The target is a Polymerase nucleotidyl transferase domain-containing protein from Bacillota, and the binder is an antibody Fv. The site sets a mixed chemical problem. Most of it is helical surface, where greasy side chains (Ile9, Leu21, Phe22, Phe65, Phe69, Leu73) lie among charged ones: Arg12 and Lys19 are basic, while Asp16, Glu20 and Glu76 are acidic. A short loop adds Gly23 and Asp24. A binder must therefore bury the hydrophobic patches without leaving the charges unpaired.

The starting Fv divides the work. Its heavy chain covers Tyr17 to Asp24 and Phe65; its light chain covers Thr5 to Asp16 and reaches Glu76. Everything reported here is computed: a predictive model supplies the structures and also settles each outcome, and no assay has tested any of it. Each trial is compared with the baseline, the best design so far. Prefixes H: and L: mark binder chains, residues without a prefix belong to the target, and numbering runs sequentially along each chain.

Target sequence: MCDKTQLDIILRQISDYSKELFGDKFKNIILYGSCARGDYDEESDIDIMIMVDMPKDELYKYRKFITDFCADLDLENNVFLSPKLQSLPFFNEWKNTLPFYQNVIKDGVLYA

Starting design: VH: EVQLQESGPSLVKPSQTLSLTCSVTGDPNPFIRSSWIRKFPGNKLEYMGYINSDGNTNYHPSLKSRISITRDTSKNQYYLQLNSVTTEDTATYYCARRNLKYWGQGTSVTVSS VL: DIVLTQSPATLSVTPGDSVSLSCRASQSIGYDLHWYQQKSHESPRLLIKYASTRLSGIPSRFSGSGSGTDFTLSINSVETEDFGMYFCQQSRTDPKTFGGGTKLEIK

This is the structural model for those sequences.
């Protein structure tokens, strides 16, 4: 579905929008799931984690901005983005306990 | 739909301060990065700087000693202040958002005695 | 500062001609290159973002290509409404910079 060049440009756009939205509190993007492992197909989601240095309960109000932006990218690029807006403090607190976070650490590909 | 509108004086004397306002409607995020650009006579564009969502600013190095970008998020407005202007600051000034996807109509400013 | 050099400075064509506009960066900017059109008495309009992504509502006769330092905006079969100024702009490194522009004019 999405070649490496197209994916890089998509991730660049999400990164740039995240910098505009969060400023210095935006930290990075992690590609995970099948796209990170290299076993994706045409129907696979592009799973991304957007890491932000904010408390979890403060971060909820930004979710619609991210999902709306990614919906525009889906239409422009004919892809299926699955963004997860992630609190860095919460991630660090639970990364050694929650299996999902452990899998992201194990398999994820860092993209700044 | 997002709309931006510049307002301020069209004529400023040398050594004075240029002050412009960008009023934004239709943008539900008043914190998003907000930029100022100007176009000189002769069609040269300059990216003057921006204010980030966290309130931090980034200015073109040639303007850094004279420029200030501020905002009032309760009004969804942001502002340009350019001190100690000269005739070389004569330009059309634009405000812009969303990585320069949305532009204001521009306001022409002449710096003249 | 990253310098963007646009060429040619002026391009005179007849409607129906196909043209290519060049933008060259003084150092690599990856894909972080954007193209704008500005007609007389209008604000700049974003046509192509990130080298090759055409914005919604932009005619398919506009296309962008390139990466690194060399970028091209192509207009297949120029229409009378296309005449005006074209600028490239990089967003890789602060300060963000624009090219000097190419004027597309009727021959």
């Amino acid at each position: 579905m999405c070649d490496k060049t197209q994916l890089d440009i998509i991730l660049r756009q999400i990164s740039d929008y995240s910098k505009e939205l969060f400023g210095d509190k935006f930290k990075n993007i992690i590609l995970y799931g099948s796209c990170a492992r290299g076993d994706y197909d045409e129907e696979s989601d592009i799973d991304i984690m957007i890491m932000v240095d904010m408390p979890k309960d403060e971060l909820y109000k930004y979710r619609k901005f991210i999902t709306d932006f990614c919906a525009d990218l889906d239409l422009e690029n004919n892809v299926f983005l699955s963004p997860k807006l992630q609190s860095l403090p919460f991630f660090n607190e639970w990364k050694n306990t929650l299996p999902f976070y452990q899998n992201v650490i194990k398999d994820g590909v860092l993209y700044a | 739909e997002v709309q931006l509108q510049e307002s301020g004086p069209s004529l400023v004397k040398p050594s004075q301060t240029l002050s412009l306002t960008c009023s934004v409607t239709g943008d539900p995020n008043p914190f998003i990065r907000s930029s100022w650009i100007r176009k000189f006579p002769g069609n040269k564009l300059e990216y003057m700087g921006y204010i980030n969502s966290d309130g931090n600013t980034n200015y073109h190095p040639s303007l850094k000693s004279r420029i200030s970008i501020t905002r009032d998020t309760s009004k969804n407005q942001y502002y340009l202040q350019l001190n100690s202007v000269t005739t070389e600051d004569t330009a059309t000034y634009y405000c812009a958002r969303r990585n320069l996807k949305y532009w204001g109509q521009g306001t022409s400013v002449t710096v003249s005695s | 500062d990253i310098v963007l050099t646009q060429s040619p400075a002026t391009l005179s064509v007849t409607p129906g001609d196909s043209v290519s506009l060049s933008c060259r960066a003084s150092q690599s900017i990856g894909y972080d290159l954007h193209w704008y059109q500005q007609k007389s008495h209008e604000s700049p309009r974003l046509l192509i973002k990130y080298a090759s992504t055409r914005l919604s509502g932009i005619p398919s006769r506009f296309s962008g290509s390139g990466s690194g330092t060399d970028f091209t905006l192509s207009i297949n079969s120029v229409e009378t409404e296309d005449f005006g100024m074209y600028f490239c702009q990089q967003s890789r490194t602060d300060p963000k910079t624009f090219g000097g522009g190419t004027k597309l004019e009727i021959k």

## Trial 1: CDR-H2, CDR-H3 and CDR-L3

The mutations are H:N56G + H:N99Y + L:R92Y. H:Asn56 hydrogen-bonds to Asp24, the backbone of H:Asn99 hydrogen-bonds to Glu20, and L:Arg92 sits near the like-charged Arg12. It is a triple mutation whose predicted consequences for binding are reported here: binding worsens. H:Tyr99 packs on Asp16, Tyr17 and Phe69 and bonds to the backbone of Asp16 and Tyr17, but the Glu20 bonds of H:99 and H:Arg33 disappear. Neither H:Gly56 nor L:Tyr92 keeps a steady contact. The lost polar contacts probably outweigh the new aromatic packing.

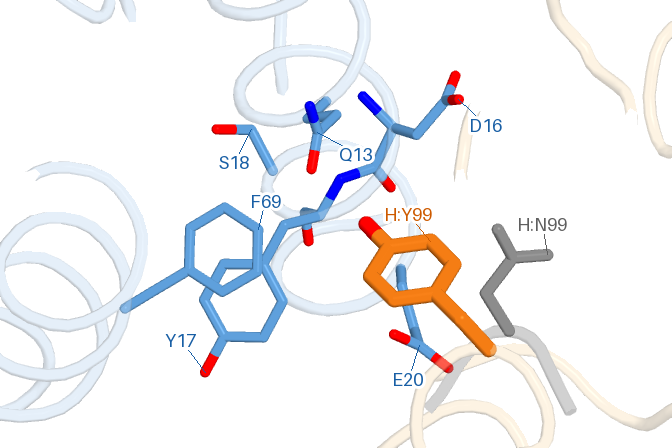
Close-up of H:N99Y, with the old side chain in gray, the new one in orange, and target residues including Asp16, Tyr17, Glu20 and Phe69 in blue. Each close-up shows one of several predicted models, with close polar atoms joined by dashes; the discussion ignores those that don't recur across predictions.

## Trial 2: CDR-H2, CDR-H3 and CDR-L3

The mutations are H:S53A + H:N99Q + L:K96Y. The H:Ser53 side chain hydrogen-bonds to the backbone of Leu21, Phe22 and Gly23 and packs on the first two; H:Asn99 has its backbone bond to Glu20; L:Lys96 touches nothing steadily. The predicted effect on binding, judged against the baseline, is an improvement, and all three mutations are carried forward. H:Ala53 still packs on Leu21 and Phe22, H:Gln99 keeps the backbone bond, and L:Tyr96 makes no steady contact. Perhaps a small apolar side chain suits the greasy pair well enough to offset the lost hydrogen bonds, but the trial cannot say which mutation helps.

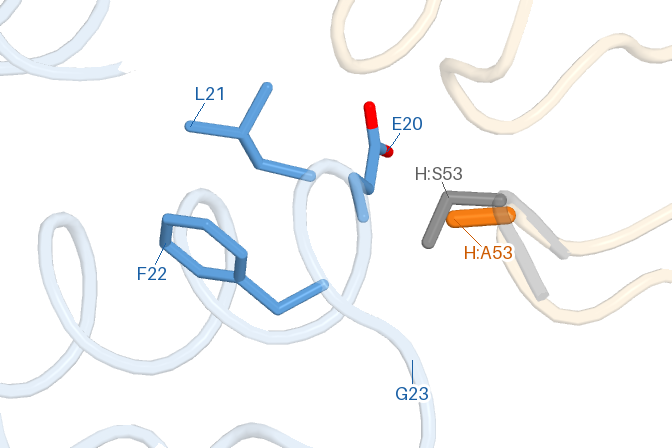
Close-up of H:S53A beside Glu20, Leu21, Phe22 and Gly23.

## Trial 3: CDR-L2

The single mutation is L:Y50L. L:Tyr50 packs on Arg12, Gln13 and Asp16 and hydrogen-bonds to Asp16. What happens to predicted binding is that it goes down, by a large margin. The model finds no reliable placement for the variant, so no new contacts can be read. Leucine offers neither an aromatic ring nor a hydroxyl group, and that loss is the likely cause.

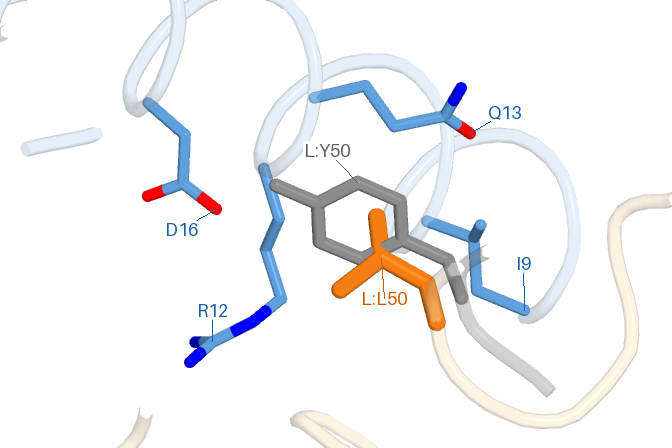
Close-up of L:Y50L beside Ile9, Arg12, Gln13 and Asp16.

## Trial 4: CDR-H2 and light-chain framework

The mutations are H:N56T + L:K49R. In the baseline H:Asn56 only grazes Asp24, whereas L:Lys49 hydrogen-bonds to Gln13 and forms a salt bridge with Glu76. With this pair, the binder is predicted to bind the target far less avidly. L:Arg49 keeps the salt bridge but loses the Gln13 bond, H:Thr56 has no steady contact, and H:Ile32 no longer packs on Glu20. Losing the Gln13 bond may contribute, though these modest changes hardly explain so large a drop.

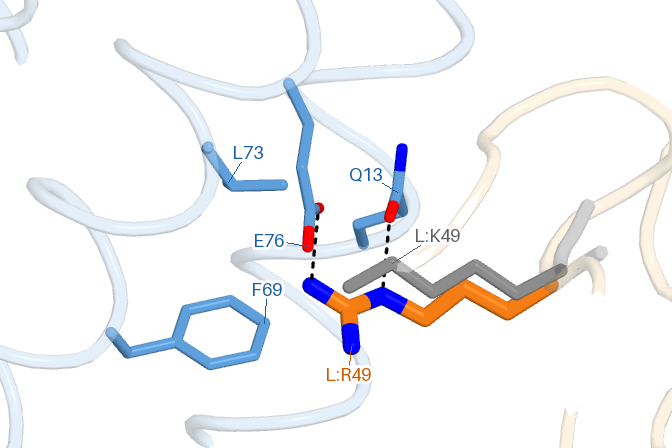
Close-up of L:K49R beside Gln13, Phe69, Leu73 and Glu76.

## Trial 5: CDR-H1, CDR-L1 and CDR-L2

The mutations are H:P28L + L:D32Q + L:S56K. H:Pro28 packs on Phe65; L:Asp32 forms a salt bridge with Arg12, despite lying near the like-charged Asp16; L:Ser56 brushes Glu76. Against the baseline, the triple mutation likely loses on binding, and the predicted loss is large. The modelled complex is too uncertain to show what replaces the old contacts. Glutamine carries no charge to pair with Arg12, which may matter most, but the three effects are not separated.

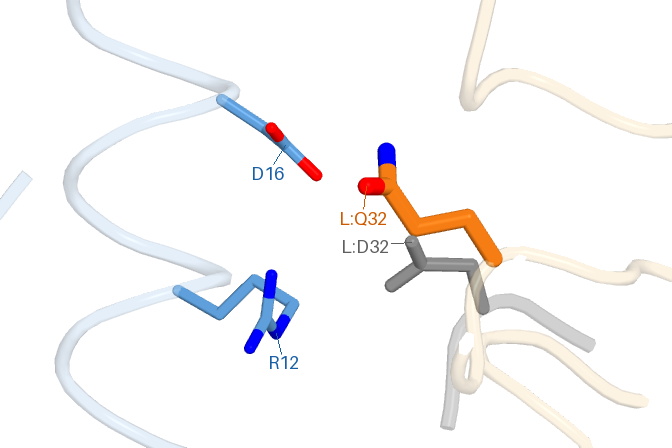
Close-up of L:D32Q beside Arg12 and Asp16.

## Trial 6: CDR-H3 and CDR-L2

The mutations are H:R98L + L:Y50N. H:Arg98 lies at the edge of Tyr17 and Glu20, while L:Tyr50 has its packing on Arg12, Gln13 and Asp16 and its hydrogen bond to Asp16. It is a double mutation whose predicted consequences are clear: binding worsens greatly. Again no trustworthy pose emerges. Asparagine is polar but small and has no ring, so it probably cannot replace the tyrosine's packing; the part played by H:Leu98 stays unknown.

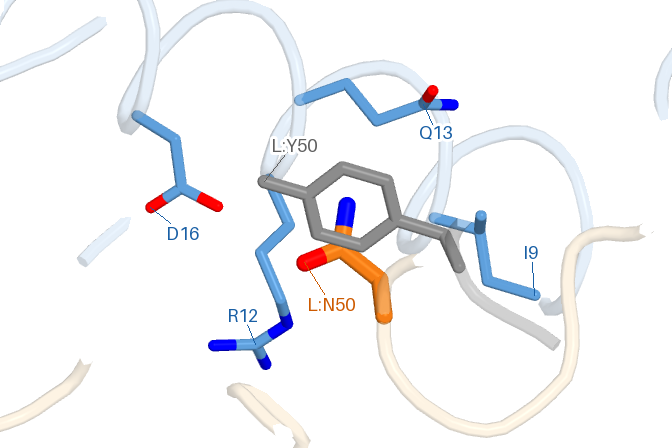
Close-up of L:Y50N beside Ile9, Arg12, Gln13 and Asp16.

## Trial 7: CDR-L2

The mutations are L:Y50R + L:S52L + L:T53S. Besides the contacts of L:Tyr50 with Arg12, Gln13 and Asp16, L:Ser52 grazes Ile9 and L:Thr53 packs on Glu76. The predicted effect on binding, judged against the baseline, is a large reduction. The new side chains cannot be placed with confidence. An arginine at L:50 gives up the aromatic ring and brings positive charge towards Arg12, a plausible source of trouble, although its neighbours change too.

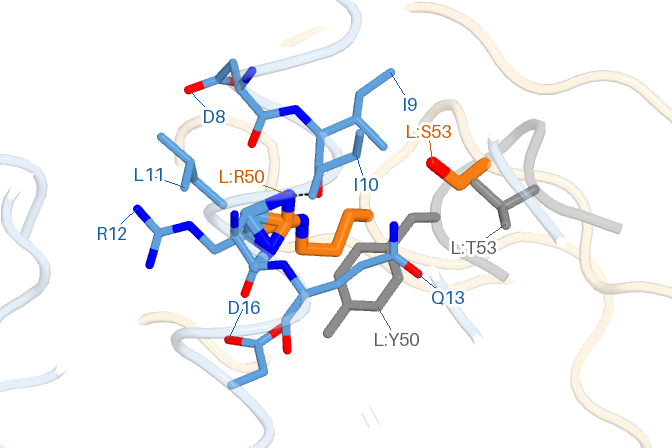
Close-up of L:Y50R and L:T53S, with Ile9, Arg12, Gln13 and Asp16 among the target residues drawn.

## Trial 8: CDR-H1 and CDR-L2

The mutations are H:P28A + H:R33Y + L:L55S. H:Pro28 packs on Phe65, H:Arg33 packs on Glu20 and pairs with it backbone to backbone, and L:Leu55 skims Glu76. What happens to predicted binding is that it goes down. H:Ala28 loses its steady contact, though H:Phe31 now packs on Phe65. H:Tyr33 packs on Glu20 and hydrogen-bonds to it, while L:Ser55 still only skims Glu76. Elsewhere H:Ile32 and H:Gln99 lose their Glu20 contacts, and H:Ala53 leaves Phe22. The new hydrogen bond probably does not repay these losses.

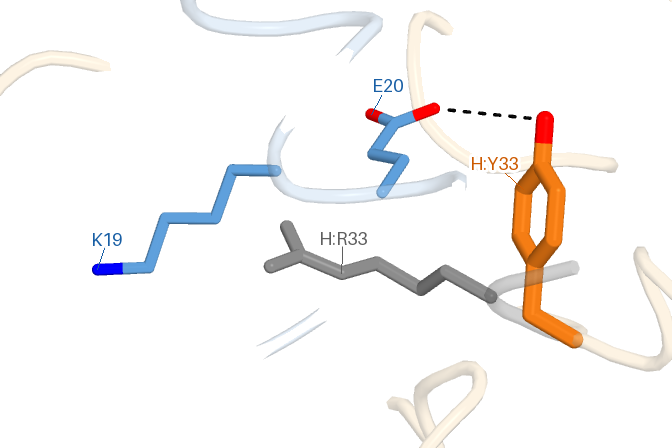
Close-up of H:R33Y beside Lys19 and Glu20.

## Trial 9: CDR-H2 and CDR-L1

The mutations are H:D54S + L:D32Y. The H:Asp54 side chain hydrogen-bonds to the backbone of Asp24 while sitting near that residue's like charge; L:Asp32 holds Arg12 in a salt bridge. With this pair, the binder is expected to bind the target far less avidly. The modelled interface is not dependable enough to yield new contacts. Tyrosine cannot supply the negative charge that Arg12 loses, a likely part of the cause, but H:Ser54 is not tested separately.

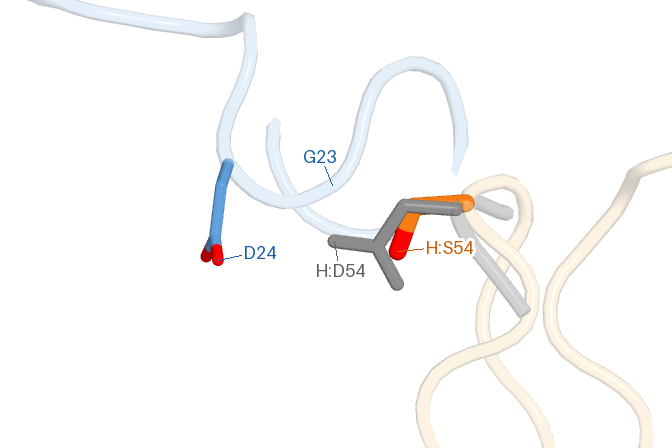
Close-up of H:D54S, the variant laid onto the earlier design's pose, beside Gly23 and Asp24.

## Trial 10: CDR-H1 and CDR-L1

The mutations are H:P28V + L:Y31L + L:D32N. H:Pro28 packs on Phe65, L:Tyr31 on Thr5 and Ile9, and L:Asp32 pairs with Arg12. Against the baseline, the triple mutation likely loses on binding, with a large predicted drop. The model commits to no clear arrangement. Asparagine resembles aspartate in size but is neutral, so the missing charge is a reasonable suspect among three.

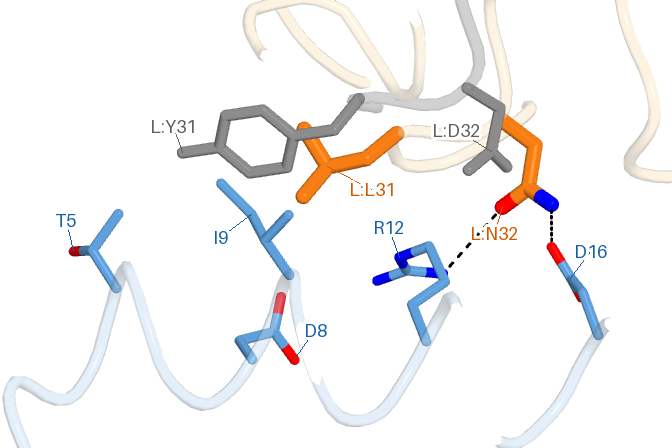
Close-up of L:D32N and L:Y31L, with Thr5, Ile9, Arg12 and Asp16 among the target residues drawn.

## Trial 11: CDR-H1

The single mutation is H:R33H. H:Arg33 packs on Glu20 and shares a backbone-to-backbone hydrogen bond with it. It is a mutation whose predicted consequences for binding are reported here: binding worsens. H:His33 still packs on Glu20, but the backbone bond is gone, as are the packing of H:Ile32 on Glu20 and of H:Ala53 on Phe22. The loss of these neighbouring contacts probably accounts for the result.

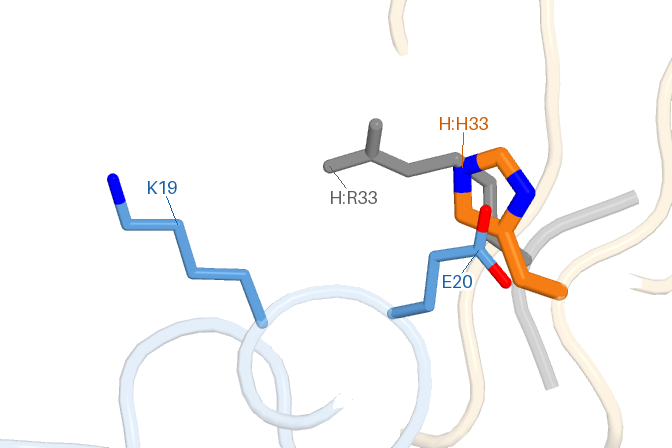
Close-up of H:R33H beside Lys19 and Glu20.

## Trial 12: CDR-H1

The single mutation is H:R33L, at the same position and with the same starting contacts to Glu20. The predicted effect on binding, judged against the baseline, is neutral, and the baseline stays as it is. H:Leu33 keeps both the packing and the backbone bond. The arginine's charge therefore seems to add little here.

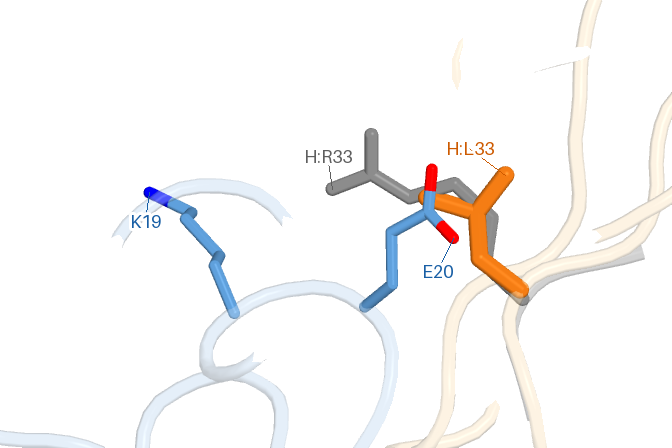
Close-up of H:R33L beside Lys19 and Glu20.

## Trial 13: CDR-L2

The single mutation is L:R54S. L:Arg54 lies at the rim and makes only marginal contact with Glu76. What happens to predicted binding is that it stays put, so the baseline is kept. L:Ser54 has the same marginal contact. Although arginine and glutamate carry opposite charges, the contact is probably too slight for its loss to matter.

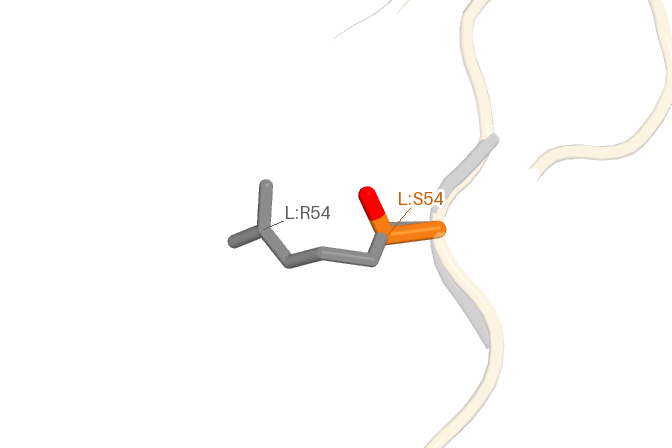
Close-up of L:R54S, with no target residue close enough to be drawn.

## Trial 14: CDR-H1 and CDR-L2

The mutations are H:I32W + H:R33Y + L:L55M. H:Ile32 packs on Tyr17, Glu20 and Leu21, H:Arg33 has its two contacts with Glu20, and L:Leu55 touches Glu76 lightly. With this triple mutation, the binder is predicted to bind the target just as before, and the baseline remains. H:Trp32 adds Phe65 to its packing and H:Tyr33 packs on Lys19 and Glu20, but the backbone bond disappears. L:Met55 has no steady contact, while H:Asp54 gains packing on Gly23 and Asp24. The larger aromatic surface may roughly balance the lost bond.

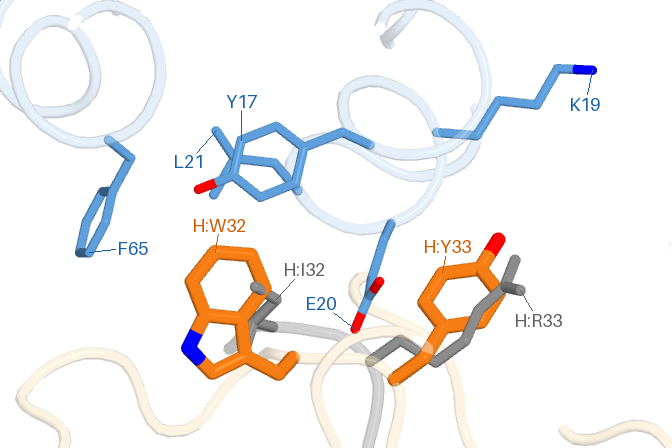
Close-up of H:I32W and H:R33Y beside Tyr17, Lys19, Glu20, Leu21 and Phe65.

## Trial 15: CDR-L3

The single mutation is L:P95N. L:Pro95 has no steady contact with the target. Against the baseline, the mutation likely wins on binding, and L:Asn95 is carried forward. The new residue does not touch the target steadily either, so the contacts leave this predicted gain unexplained.

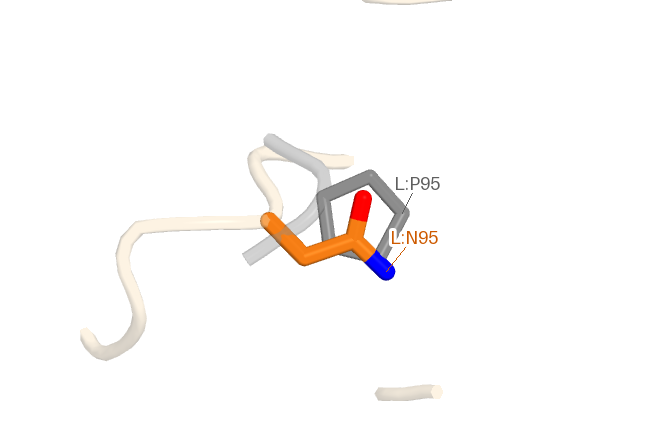
Close-up of L:P95N, with no target residue close enough to be drawn.

## Trial 16: CDR-H2

The single mutation is H:A53S, which restores the original serine in the newer background. H:Ala53 packs on Phe22. It is a mutation whose predicted consequences are these: binding holds, and the baseline keeps its alanine. The H:Ser53 side chain hydrogen-bonds to the backbone of Glu20 and Leu21 and packs on Leu21, and H:Asn52 bonds to the backbone of Lys19. In exchange, H:Arg33 and H:Gln99 lose their Glu20 bonds and L:Thr53 leaves Glu76. Gains and losses appear to cancel.

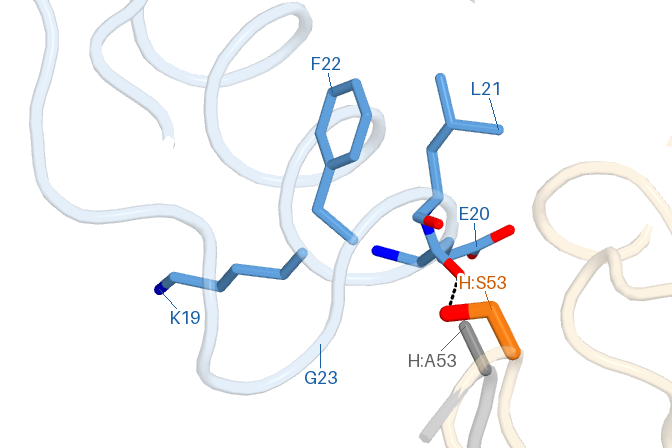
Close-up of H:A53S beside Lys19, Glu20, Leu21, Phe22 and Gly23.

## Trial 17: CDR-H3, CDR-L1 and CDR-L2

The mutations are H:R98W + L:D32N + L:Y50E. H:Arg98 barely reaches Tyr17 and Glu20, L:Asp32 forms its salt bridge with Arg12, and L:Tyr50 packs on Ile9, Arg12, Gln13 and Asp16 and hydrogen-bonds to Asp16. The predicted effect on binding, judged against the baseline, is a large reduction. No pose can be relied on for the new residues. A glutamate at L:50 would bring negative charge towards Asp16, which may add to the loss of the tyrosine, but the mutations are not separated.

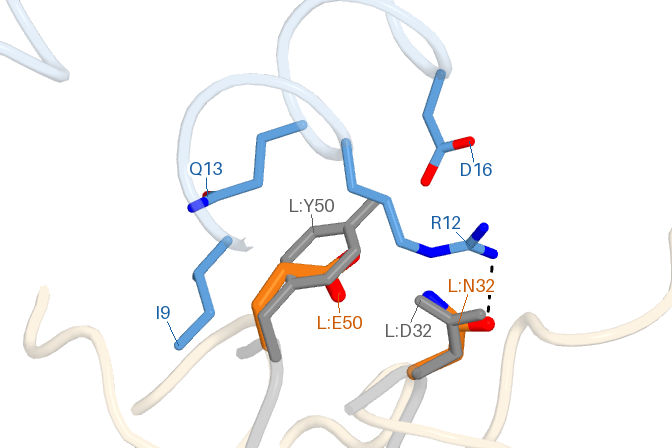
Close-up of L:Y50E and L:D32N beside Ile9, Arg12, Gln13 and Asp16.

## Trial 18: CDR-H3 and CDR-L2

The mutations are H:Q99L + L:L55I. H:Gln99 packs on Glu20 and hydrogen-bonds to it through its backbone; L:Leu55 has no steady contact. What happens to predicted binding is that it goes up, and both mutations join the baseline. H:Leu99 keeps the backbone bond and extends its packing to Asp16 and Tyr17, while L:Ile55 still touches nothing steadily. The wider apolar packing is the likelier source of the gain, though L:Ile55 cannot be excluded.

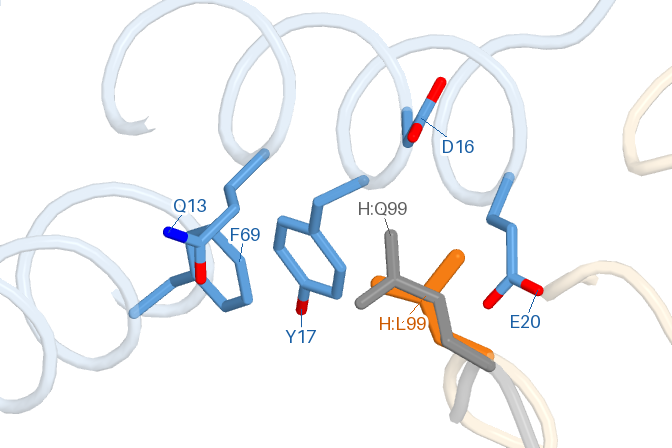
Close-up of H:Q99L beside Gln13, Asp16, Tyr17, Glu20 and Phe69.

## What this target wants from a binder

The best design overall is the one that emerges from Trial 18. It carries H:S53A, H:Q99L (asparagine at the start), L:L55I, L:P95N and L:K96Y, and its predicted binding is far better than that of the starting design.

Final design: VH: EVQLQESGPSLVKPSQTLSLTCSVTGDPNPFIRSSWIRKFPGNKLEYMGYINADGNTNYHPSLKSRISITRDTSKNQYYLQLNSVTTEDTATYYCARRLLKYWGQGTSVTVSS VL: DIVLTQSPATLSVTPGDSVSLSCRASQSIGYDLHWYQQKSHESPRLLIKYASTRISGIPSRFSGSGSGTDFTLSINSVETEDFGMYFCQQSRTDNYTFGGGTKLEIK

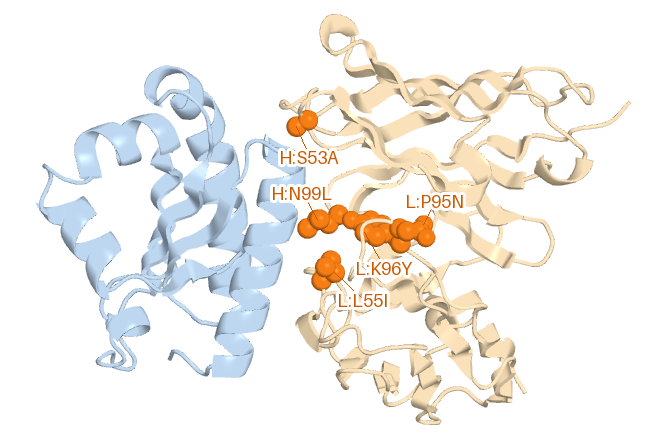
The whole final complex, with the target in pale blue, the binder in pale orange, and the side chains that differ from the start as orange spheres.

The predictions favor a light chain anchored on Arg12 and Asp16. Position L:50 gives the firmest lesson: it wants tyrosine, with both ring and hydroxyl. Leucine alone is predicted to be far worse, and asparagine, arginine and glutamate all appear in combinations that fail badly. L:32 seems to want aspartate to pair with Arg12, since every combination that replaces it falls far behind, though none isolates it. Lysine at L:49, which reaches both Gln13 and Glu76, also looks worth keeping, on the evidence of one double mutation.

On the heavy chain, H:99 favors a side chain that packs on Asp16 and Tyr17 while its backbone stays bonded to Glu20. Leucine does both; tyrosine packs but loses the bond, in a combination that ranks worse. H:33 tolerates leucine but not histidine, and tyrosine's outcome depends on its companions, so arginine's charge is not essential. H:53 accepts either alanine or serine. Proline at H:28, against Phe65, and the polar H:Asn56 and H:Asp54, near Asp24, are prudent to retain, although their replacements are tested only in company.

Away from the main contacts, L:54 is permissive, and L:95 shows that a residue with no steady contact can still shift the prediction. What to avoid, above all, is giving up the tyrosine at L:50 or, more tentatively, the negative charge facing Arg12.